# Swapping side chains on a minibinder for a Knr4/Smi1-like protein

The target was a Knr4/Smi1-like domain-containing protein from Bacteroidota.

Target sequence: MIHLRIDKIKEKWASENIKLSPPATRKAIKVFEEIIDFHFSDDFKEFYLNLDGFADWDWTKNMFSIWPLARILEEYHNENDKSFIVFADYMINAHHIGFVKGKNGIFKNTDEMPVKIANTFSEAIFLIHIDADILY

Starting minibinder: SRPYAQMAPVLEEALAAVDANMKKSHIILLIALDALLKNLKDEDKRQQAREFKKEAEAVNADDPGNADKLKEVIEKVIELAKQL

In silico complex, binder last:
Amino acid sequence: MIHLRIDKIKEKWASENIKLSPPATRKAIKVFEEIIDFHFSDDFKEFYLNLDGFADWDWTKNMFSIWPLARILEEYHNENDKSFIVFADYMINAHHIGFVKGKNGIFKNTDEMPVKIANTFSEAIFLIHIDADILY
Amino acid sequence: SRPYAQMAPVLEEALAAVDANMKKSHIILLIALDALLKNLKDEDKRQQAREFKKEAEAVNADDPGNADKLKEVIEKVIELAKQL
Repeated sequence: MIHLRIDKIKEKWASENIKLSPPATRKAIKVFEEIIDFHFSDDFKEFYLNLDGFADWDWTKNMFSIWPLARILEEYHNENDKSFIVFADYMINAHHIGFVKGKNGIFKNTDEMPVKIANTFSEAIFLIHIDADILY
Repeated sequence: SRPYAQMAPVLEEALAAVDANMKKSHIILLIALDALLKNLKDEDKRQQAREFKKEAEAVNADDPGNADKLKEVIEKVIELAKQL
């Protein structure tokens, strides 16, 4: 299991002038889980208890964006397919990264079927941090 | 910040990497073109992006002999991105 160094990742994002949203609360995460009928992993919850995604419409130098809970929910409601829960994108929404209900792991959206890119949320964040080829 | 302005440096990095990793540079080019077509409202710019997408799709990234052609298409998309 990959241990995510949240402090180091926040330093990198700060060096890129990315404004991070204040931490979410456990109550907000619980309400969110109830609305979408999904249980987030402990590492997802730990991450969002430290920061609630990117505060503005902003992307890293490599064009990834990590979504605040409010945006995750808004996009969930806008999609007809409720099985894919998006928490990040690449290149101005060209690709989405998220959970698929009923499946383990983290997936990137493709034209046909979501493709698994990581076993855990923390691994997915780490892959984004190092700009890993599997994200493409 | 302005997301289209951020696209050009990413494409410049992909351009520099063509000889070392042609497949990845090709994928990034295709993804950038999909982003332009999804988000642009200016029809002249959208038509340019459609033409460049056809050129990009014609590149066989498995063939190293296509490296110069791939670089040319990436350069065109960089110039388009800088206008946005």

Every structure and outcome described here came from prediction, and none from a measurement of binding.

## Helix 1 and the target loop around Trp59

The first mutant, Gln6→Arg/Val10→Asn, outperformed the starting design in silico by a wide margin. Gln6 had hydrogen-bonded to the backbone of target Trp59. The longer, positively charged Arg6 kept that bond, reached the backbone of target Glu16 and formed a salt bridge with target Asp58.

Val10 had rested against target Asn62 and Met63. Asn10 stayed against Met63, and its amide added a hydrogen bond to the backbone of target Lys61, a residue that binder Glu13 now touched too. The new polar links probably drove the gain, though this mutant could not divide the credit between the swaps. It became the baseline.

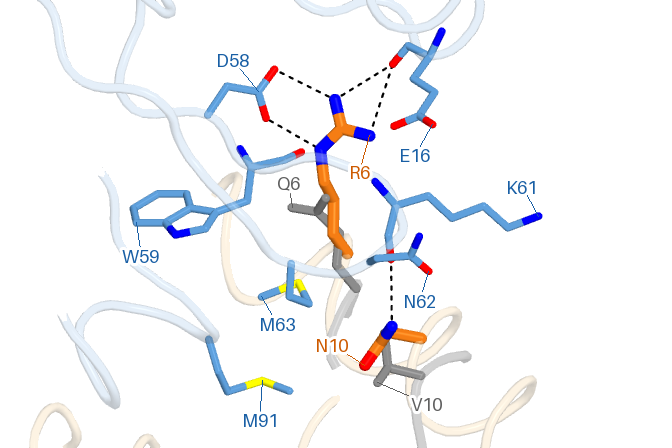
Gln6→Arg/Val10→Asn near Glu16, Asp58, Trp59 and Lys61, with old side chains in gray, new ones in orange and target residues in blue. The close-ups each come from a single predicted structure, whose polar contacts are dashed; only those that persist from model to model count as bonds in the text.

## Along helix 2

Ile28→Gln/Ala32→Ser brought a predicted loss, so the baseline stood. Position 28 still lay against target Tyr136 and position 32 against target Met91. Both swaps put polar groups beside largely hydrophobic side chains, which may have made the same contacts less favorable.

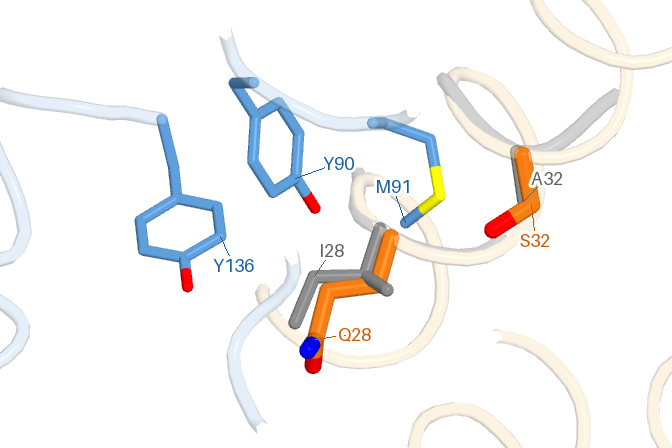
Ile28→Gln/Ala32→Ser beside target Tyr90, Met91 and Tyr136.

With Asp34→Glu, computed binding went up, and the swap joined the baseline. Asp34 had made no consistent contact, while Glu34 came near target Asp111, another negative charge, which would normally be unfavorable. Elsewhere, binder Arg6 settled against target Met63, but the contacts offered no clear explanation for the gain.

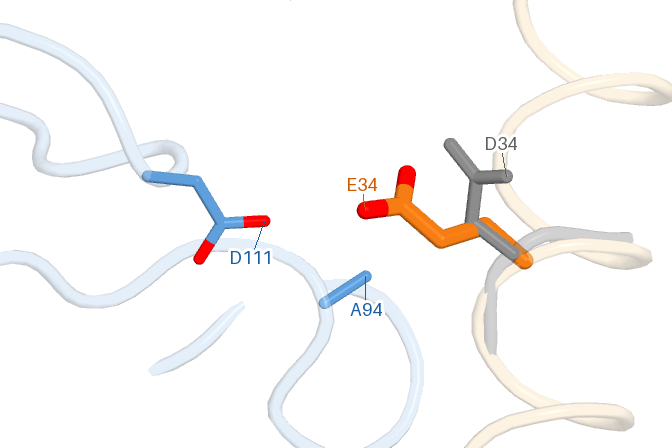
Asp34→Glu with target Ala94 and Asp111.

## The N-terminus and helix 1

Ser1→Tyr/Pro3→Trp/Asn39→Trp underperformed badly in silico and was dropped. Ser1 had no regular partner, but Pro3 had nestled against target Trp59 and Ile92, and Asn39 had hydrogen-bonded to the backbone of that same Ile92. The mutant could not be placed reliably on the target. Two tryptophans may have been too bulky for this corner.

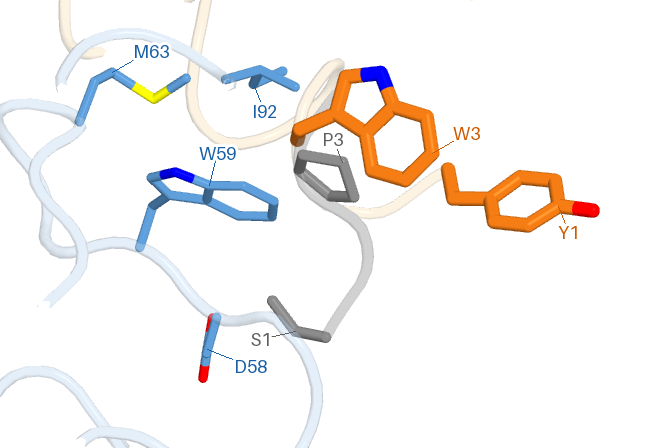
Pro3→Trp and Ser1→Tyr with target Asp58, Trp59, Met63 and Ile92.

The predicted effect of Ser1→Gln/Asn10→Val was strongly negative. Neither residue at position 1 engaged the target. Valine returned to its old place against target Asn62 and Met63, but its side chain could not hydrogen-bond to the backbone of target Lys61, making it the likelier cause. Neither swap was kept.

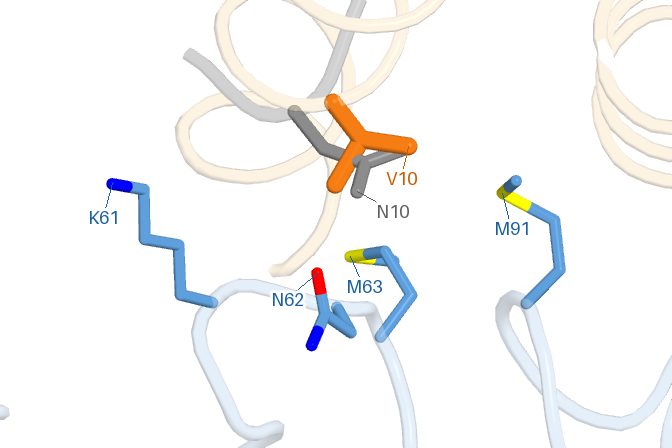
Asn10→Val among target Lys61, Asn62, Met63 and Met91.

## Outside the contact surface

Asn60→Asp/Glu72→Asp/Ala81→Val gave a predicted gain and became the new baseline. These positions, one in a loop and two in helix 4, had no lasting contact with the target before or after. Binder Met7 did pick up contacts with target Met63 and Ile92, so a subtle adjustment of the fold was one possibility. No individual swap could be credited.

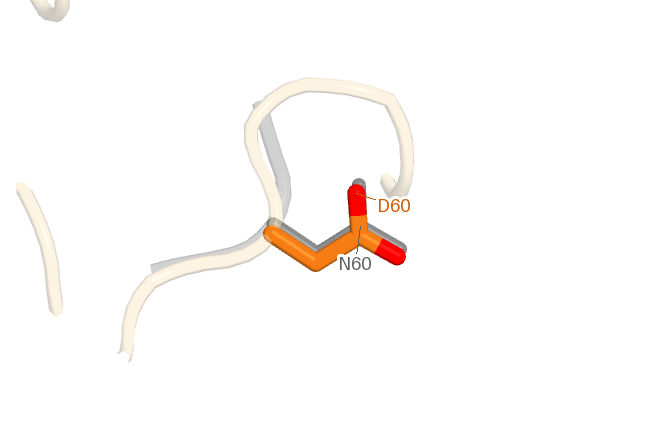
Asn60→Asp, with no target residue near enough to draw.

## Both helices and the target stretch from Tyr90 to His95

Lys38→Trp was expected to reduce affinity sharply and was not adopted. In the baseline, this helix 2 lysine donated a hydrogen bond to the backbone of target Ala94, having bonded to target Asn93 in the starting design. Tryptophan found no stable partner, suggesting that a flexible chain tipped with an amine reached this loop more easily than a rigid ring.

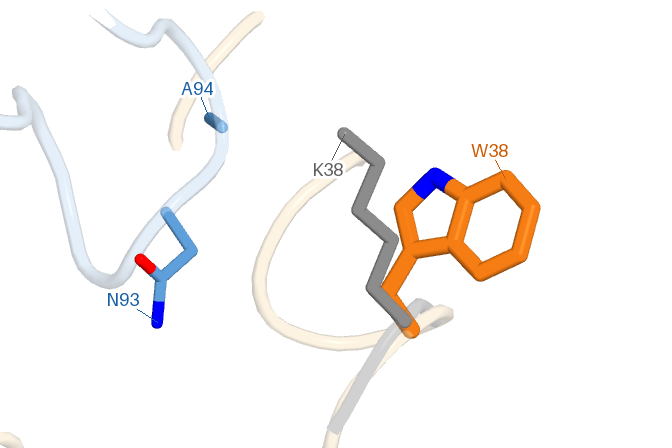
Lys38→Trp next to target Asn93 and Ala94.

Computed binding also fell steeply with Tyr4→Phe/Asn10→Leu/Glu57→Lys, leaving the baseline unchanged. Phe4 kept tyrosine's contact with target Ile92, and position 57 in helix 3 stayed out of the interface. Leu10 touched target Asn62, Met63 and Met91 but gave up the backbone bond to target Lys61.

Binder Arg6 and Met7 both lost touch with target Met63, and Arg6 lost a bond it had by then formed to the backbone of target Asn17. Extra hydrophobic contact apparently could not replace this network, although the other two swaps may have contributed.

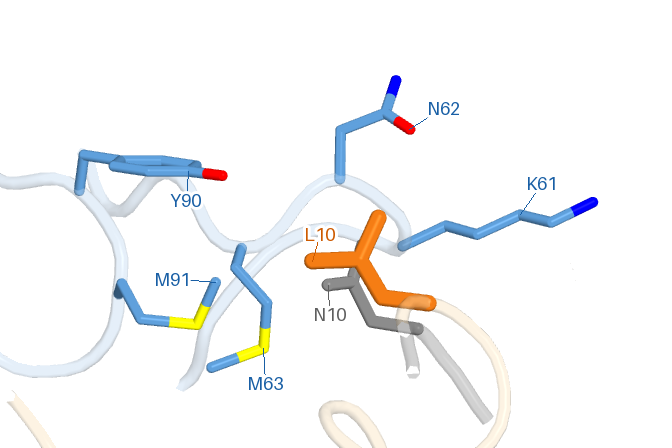
Asn10→Leu with target Lys61, Asn62, Met63, Tyr90 and Met91.

Ile31→Met/Ala35→Gln/Lys38→Arg produced a large predicted loss and was set aside. Ile31 had sat against target Tyr90, Met91 and His95, and methionine traded the Met91 contact for target Ala94. Gln35 reached beyond alanine's partner, target Met91, to Ile92 and Ala94. Arg38 only grazed target Asn93, without lysine's backbone bond, and binder Met7 and Asn39 both lost their hold on target Ile92. Longer side chains may together have disturbed a close fit.

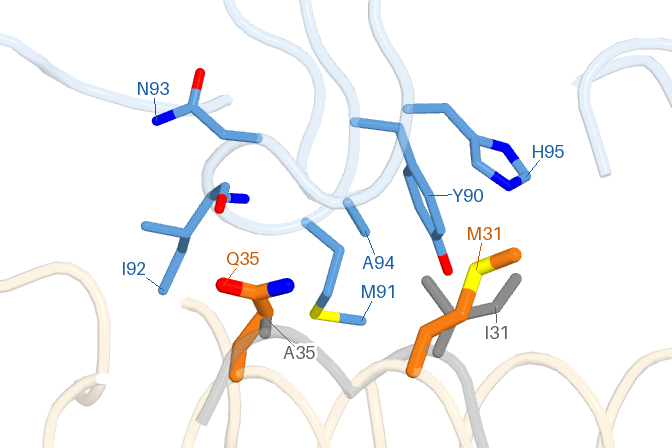
Ile31→Met and Ala35→Gln along the target stretch from Tyr90 to His95.

## Charged side chains facing the target

Arg6→Gln/Glu13→Asp underperformed the baseline in silico and was discarded. Gln6 lay against target Thr60, Lys61 and Met63, but lacked arginine's salt bridge to target Asp58 and its backbone bonds to target Glu16, Asn17 and Trp59. The shorter Asp13 preserved the salt bridge to target Lys61 while losing glutamate's packing against it. Losing arginine's links seemed the bigger change, though it was not tested alone.

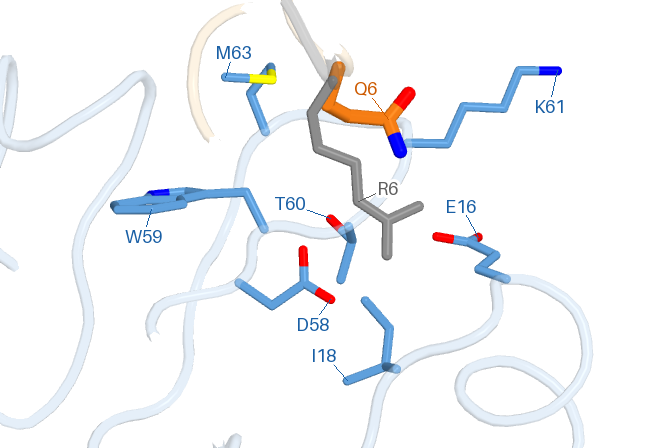
Arg6→Gln near target Glu16, Asp58, Trp59, Thr60 and Lys61.

Glu34→Tyr left computed binding essentially unchanged. Glu34 by now only brushed target His95, whereas tyrosine lay against target Ala94 and Asp111 and hydrogen-bonded to the latter. A richer set of contacts thus did not guarantee a predicted gain, and the baseline kept glutamate.

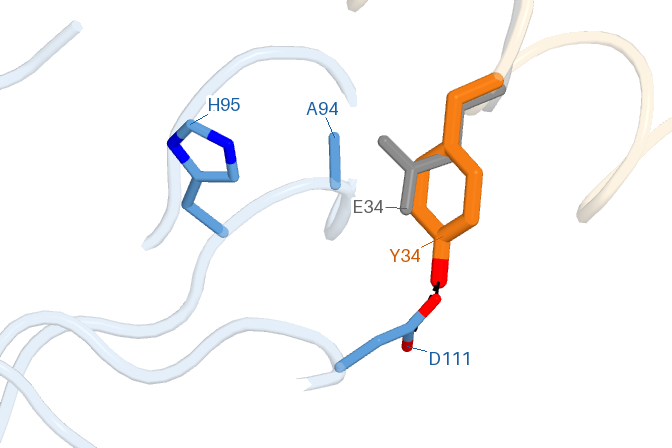
Glu34→Tyr beside target Ala94, His95 and Asp111.

## Around target Met91 and Tyr136

For Pro3→Met/Ile31→Met/Ala32→Trp, the predicted effect was severely negative, and the baseline held. The original residues had covered target Trp59 and Ile92 (Pro3), Tyr90, Met91 and His95 (Ile31), and Met91 again (Ala32). No trustworthy arrangement of the complex emerged. Tryptophan in a space that had held alanine was a plausible problem, but the three swaps could not be separated.

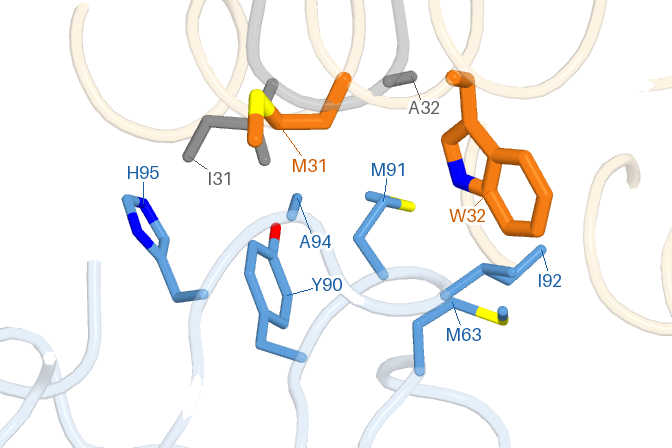
Ile31→Met and Ala32→Trp with target Tyr90, Met91, Ile92 and His95.

Tyr4→Leu/Lys24→His/Lys38→Asp was expected to reduce affinity greatly and went no further. Its binding position was too uncertain for new contacts to be read. Previously, Tyr4 had touched target Ile92, Lys24 had paired with target Asp131 and Asp133, and Lys38 had bonded to the backbone of target Ala94. Histidine, which is mostly neutral, and negative aspartate were probably poor substitutes for the lysines.

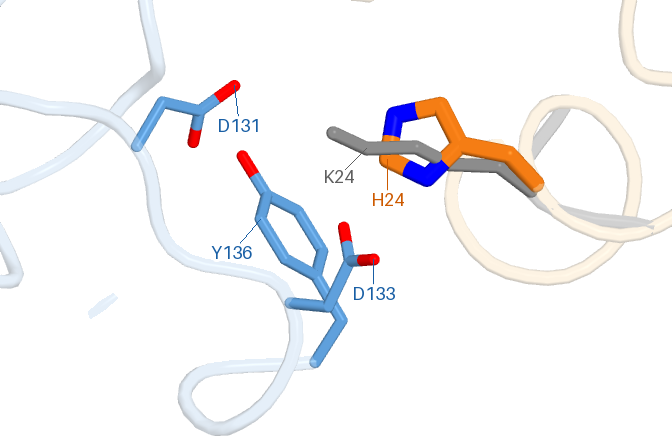
Lys24→His, with the mutant laid onto the earlier design's pose, near target Asp131, Asp133 and Tyr136.

Lys24→Ile alone sent computed binding far down, so lysine stayed. It had formed salt bridges with target Asp131 and Asp133 while leaning on target Tyr136, and the shorter, uncharged isoleucine held none of these. The binder shifted, and its Arg6 lost the bond to target Asn17. This suggested that Lys24 helped anchor the whole binder.

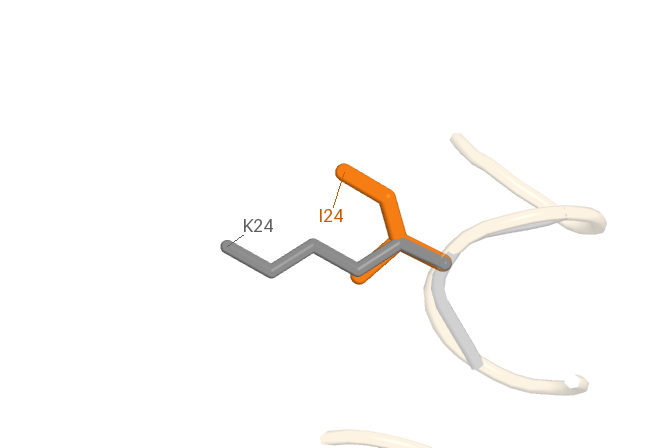
Lys24→Ile, with the old binder laid onto the new pose and no target residue close enough to draw.

## Positions 6 and 10 beside target Met63

Asn10→Phe registered a predicted loss and was not retained. The ring contacted target Asn62, Met63 and Met91, but the backbone bond to target Lys61 disappeared, as did the bond from binder Arg6 to target Asn17. As a lone swap, it gave the cleanest evidence that this position favored a small hydrogen-bonding side chain over hydrophobic bulk.

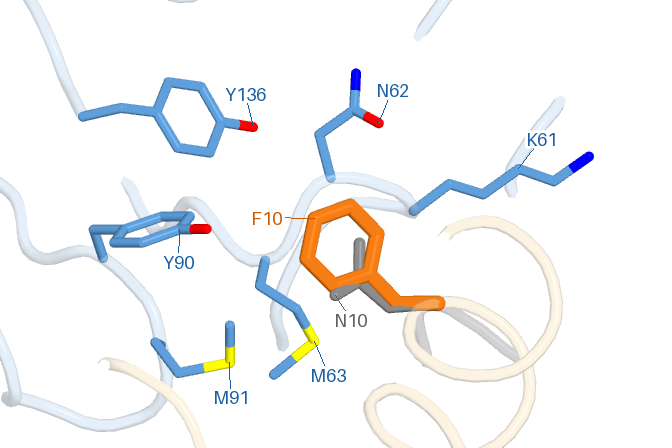
Asn10→Phe among target Lys61, Asn62, Met63 and Met91.

Arg6→Gln/Asn10→Val, which restored both starting residues, underperformed heavily in silico. Of arginine's links, Gln6 kept only the backbone bond to target Trp59. Val10 touched target Asn62 and Met63 without bonding to Lys61, and binder Met7 slipped off target Met63. The swaps adopted since the first mutant evidently could not stand in for Arg6 and Asn10, which both remained.

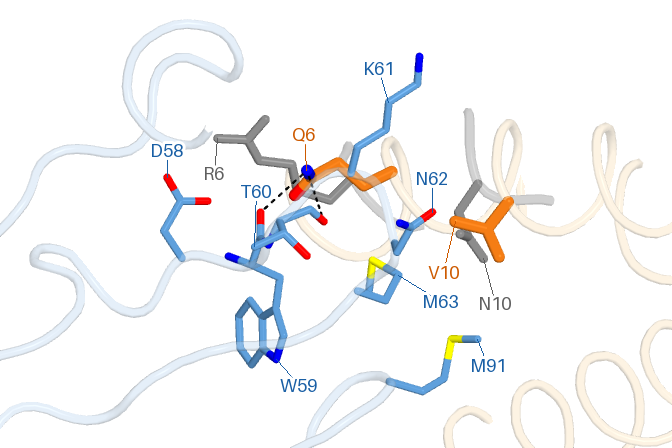
Arg6→Gln/Asn10→Val with target Asp58, Trp59, Lys61 and Met63.

Pro3→Glu/Arg6→Gln/Asn10→Val likewise gave a large predicted loss and was rejected. Glu3 kept proline's contacts with target Trp59 and Ile92. Gln6 hydrogen-bonded to target Asp58 and the Trp59 backbone, while Val10 again lacked the bond to target Lys61. A neutral hydrogen bond to Asp58 did not appear to make up for the missing links.

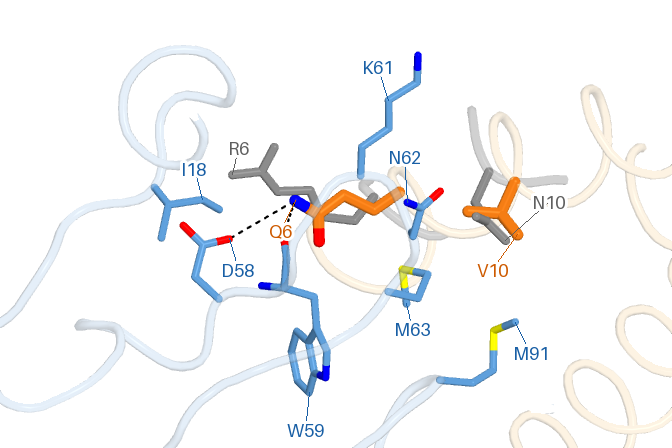
Arg6→Gln and Asn10→Val near target Ile18, Asp58, Trp59, Lys61 and Met63.

## The hydrophobic patch at target Met91 and Ile92

The predicted effect of Ser1→Thr/Met7→Tyr/Ile31→His was deeply negative, and none of the swaps was carried forward. Ser1 had been free of the target, but Met7 had lain against target Met63, Met91 and Ile92, and Ile31 against target Tyr90, Met91 and His95. The mutant had no dependable bound position, perhaps because rigid, more polar rings fitted this greasy patch poorly.

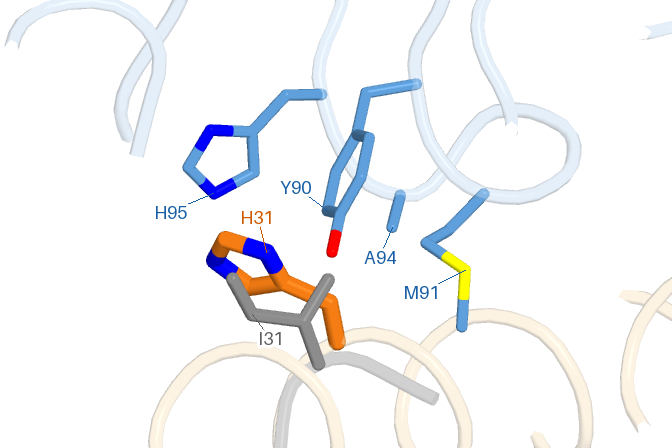
Ile31→His beside target Tyr90, Met91, Ala94 and His95.

With Tyr4→Val, computed binding dropped a long way, and tyrosine was kept. Its ring had rested on target Ile92, which the small valine scarcely reached. Binder Arg6 also lost its backbone bonds to target Glu16 and Asn17, and binder Asn10 its bond to target Lys61. The large side chain may have held helix 1 in position for those bonds.

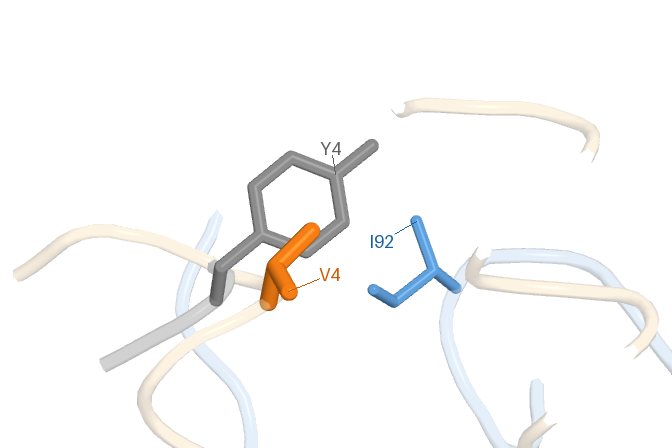
Tyr4→Val next to target Ile92.

## The whole interface

The best design overall carried Gln6→Arg/Val10→Asn/Asp34→Glu/Asn60→Asp/Glu72→Asp/Ala81→Val. It far outperformed the starting design in silico, and its interface was predicted with confidence.

Final sequence: SRPYARMAPNLEEALAAVDANMKKSHIILLIALEALLKNLKDEDKRQQAREFKKEAEAVDADDPGNADKLKDVIEKVIELVKQL

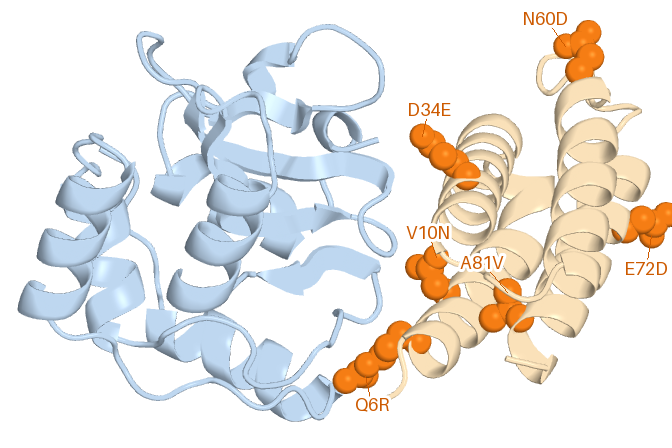
The final complex, with the target in pale blue, the binder in pale orange and side chains that differ from the start as orange spheres.

## What this target wants from a binder

The predictions favored a hydrophobic center held in place by polar anchors. On helix 1, that meant a long, positive Arg6 reaching target Asp58 and nearby backbone, together with a compact Asn10 bonding to the backbone of target Lys61, whose charge paired with binder Glu13. On helix 2, it meant a positive Lys24 for target Asp131 and Asp133, and a flexible donor, Lys38, for the backbone of target Ala94.

In the center, the favored designs kept a large ring at position 4 against target Ile92, and nonpolar Met7 and Ile31 around target Met91. They also kept Pro3, Ile28, Asn39 and small alanines at 32 and 35, though among all these only position 4 was tested alone. Position 34 accepted glutamate or tyrosine about equally, and swaps outside the interface brought a predicted gain as a group.

The predictions argued against hydrophobic residues at position 10, removing the positive side chains at 6, 24 or 38, shrinking position 4, and adding bulky or polar groups around target Met91 and Ile92. Mutants that gained packing while giving up backbone hydrogen bonds repeatedly lost computed binding.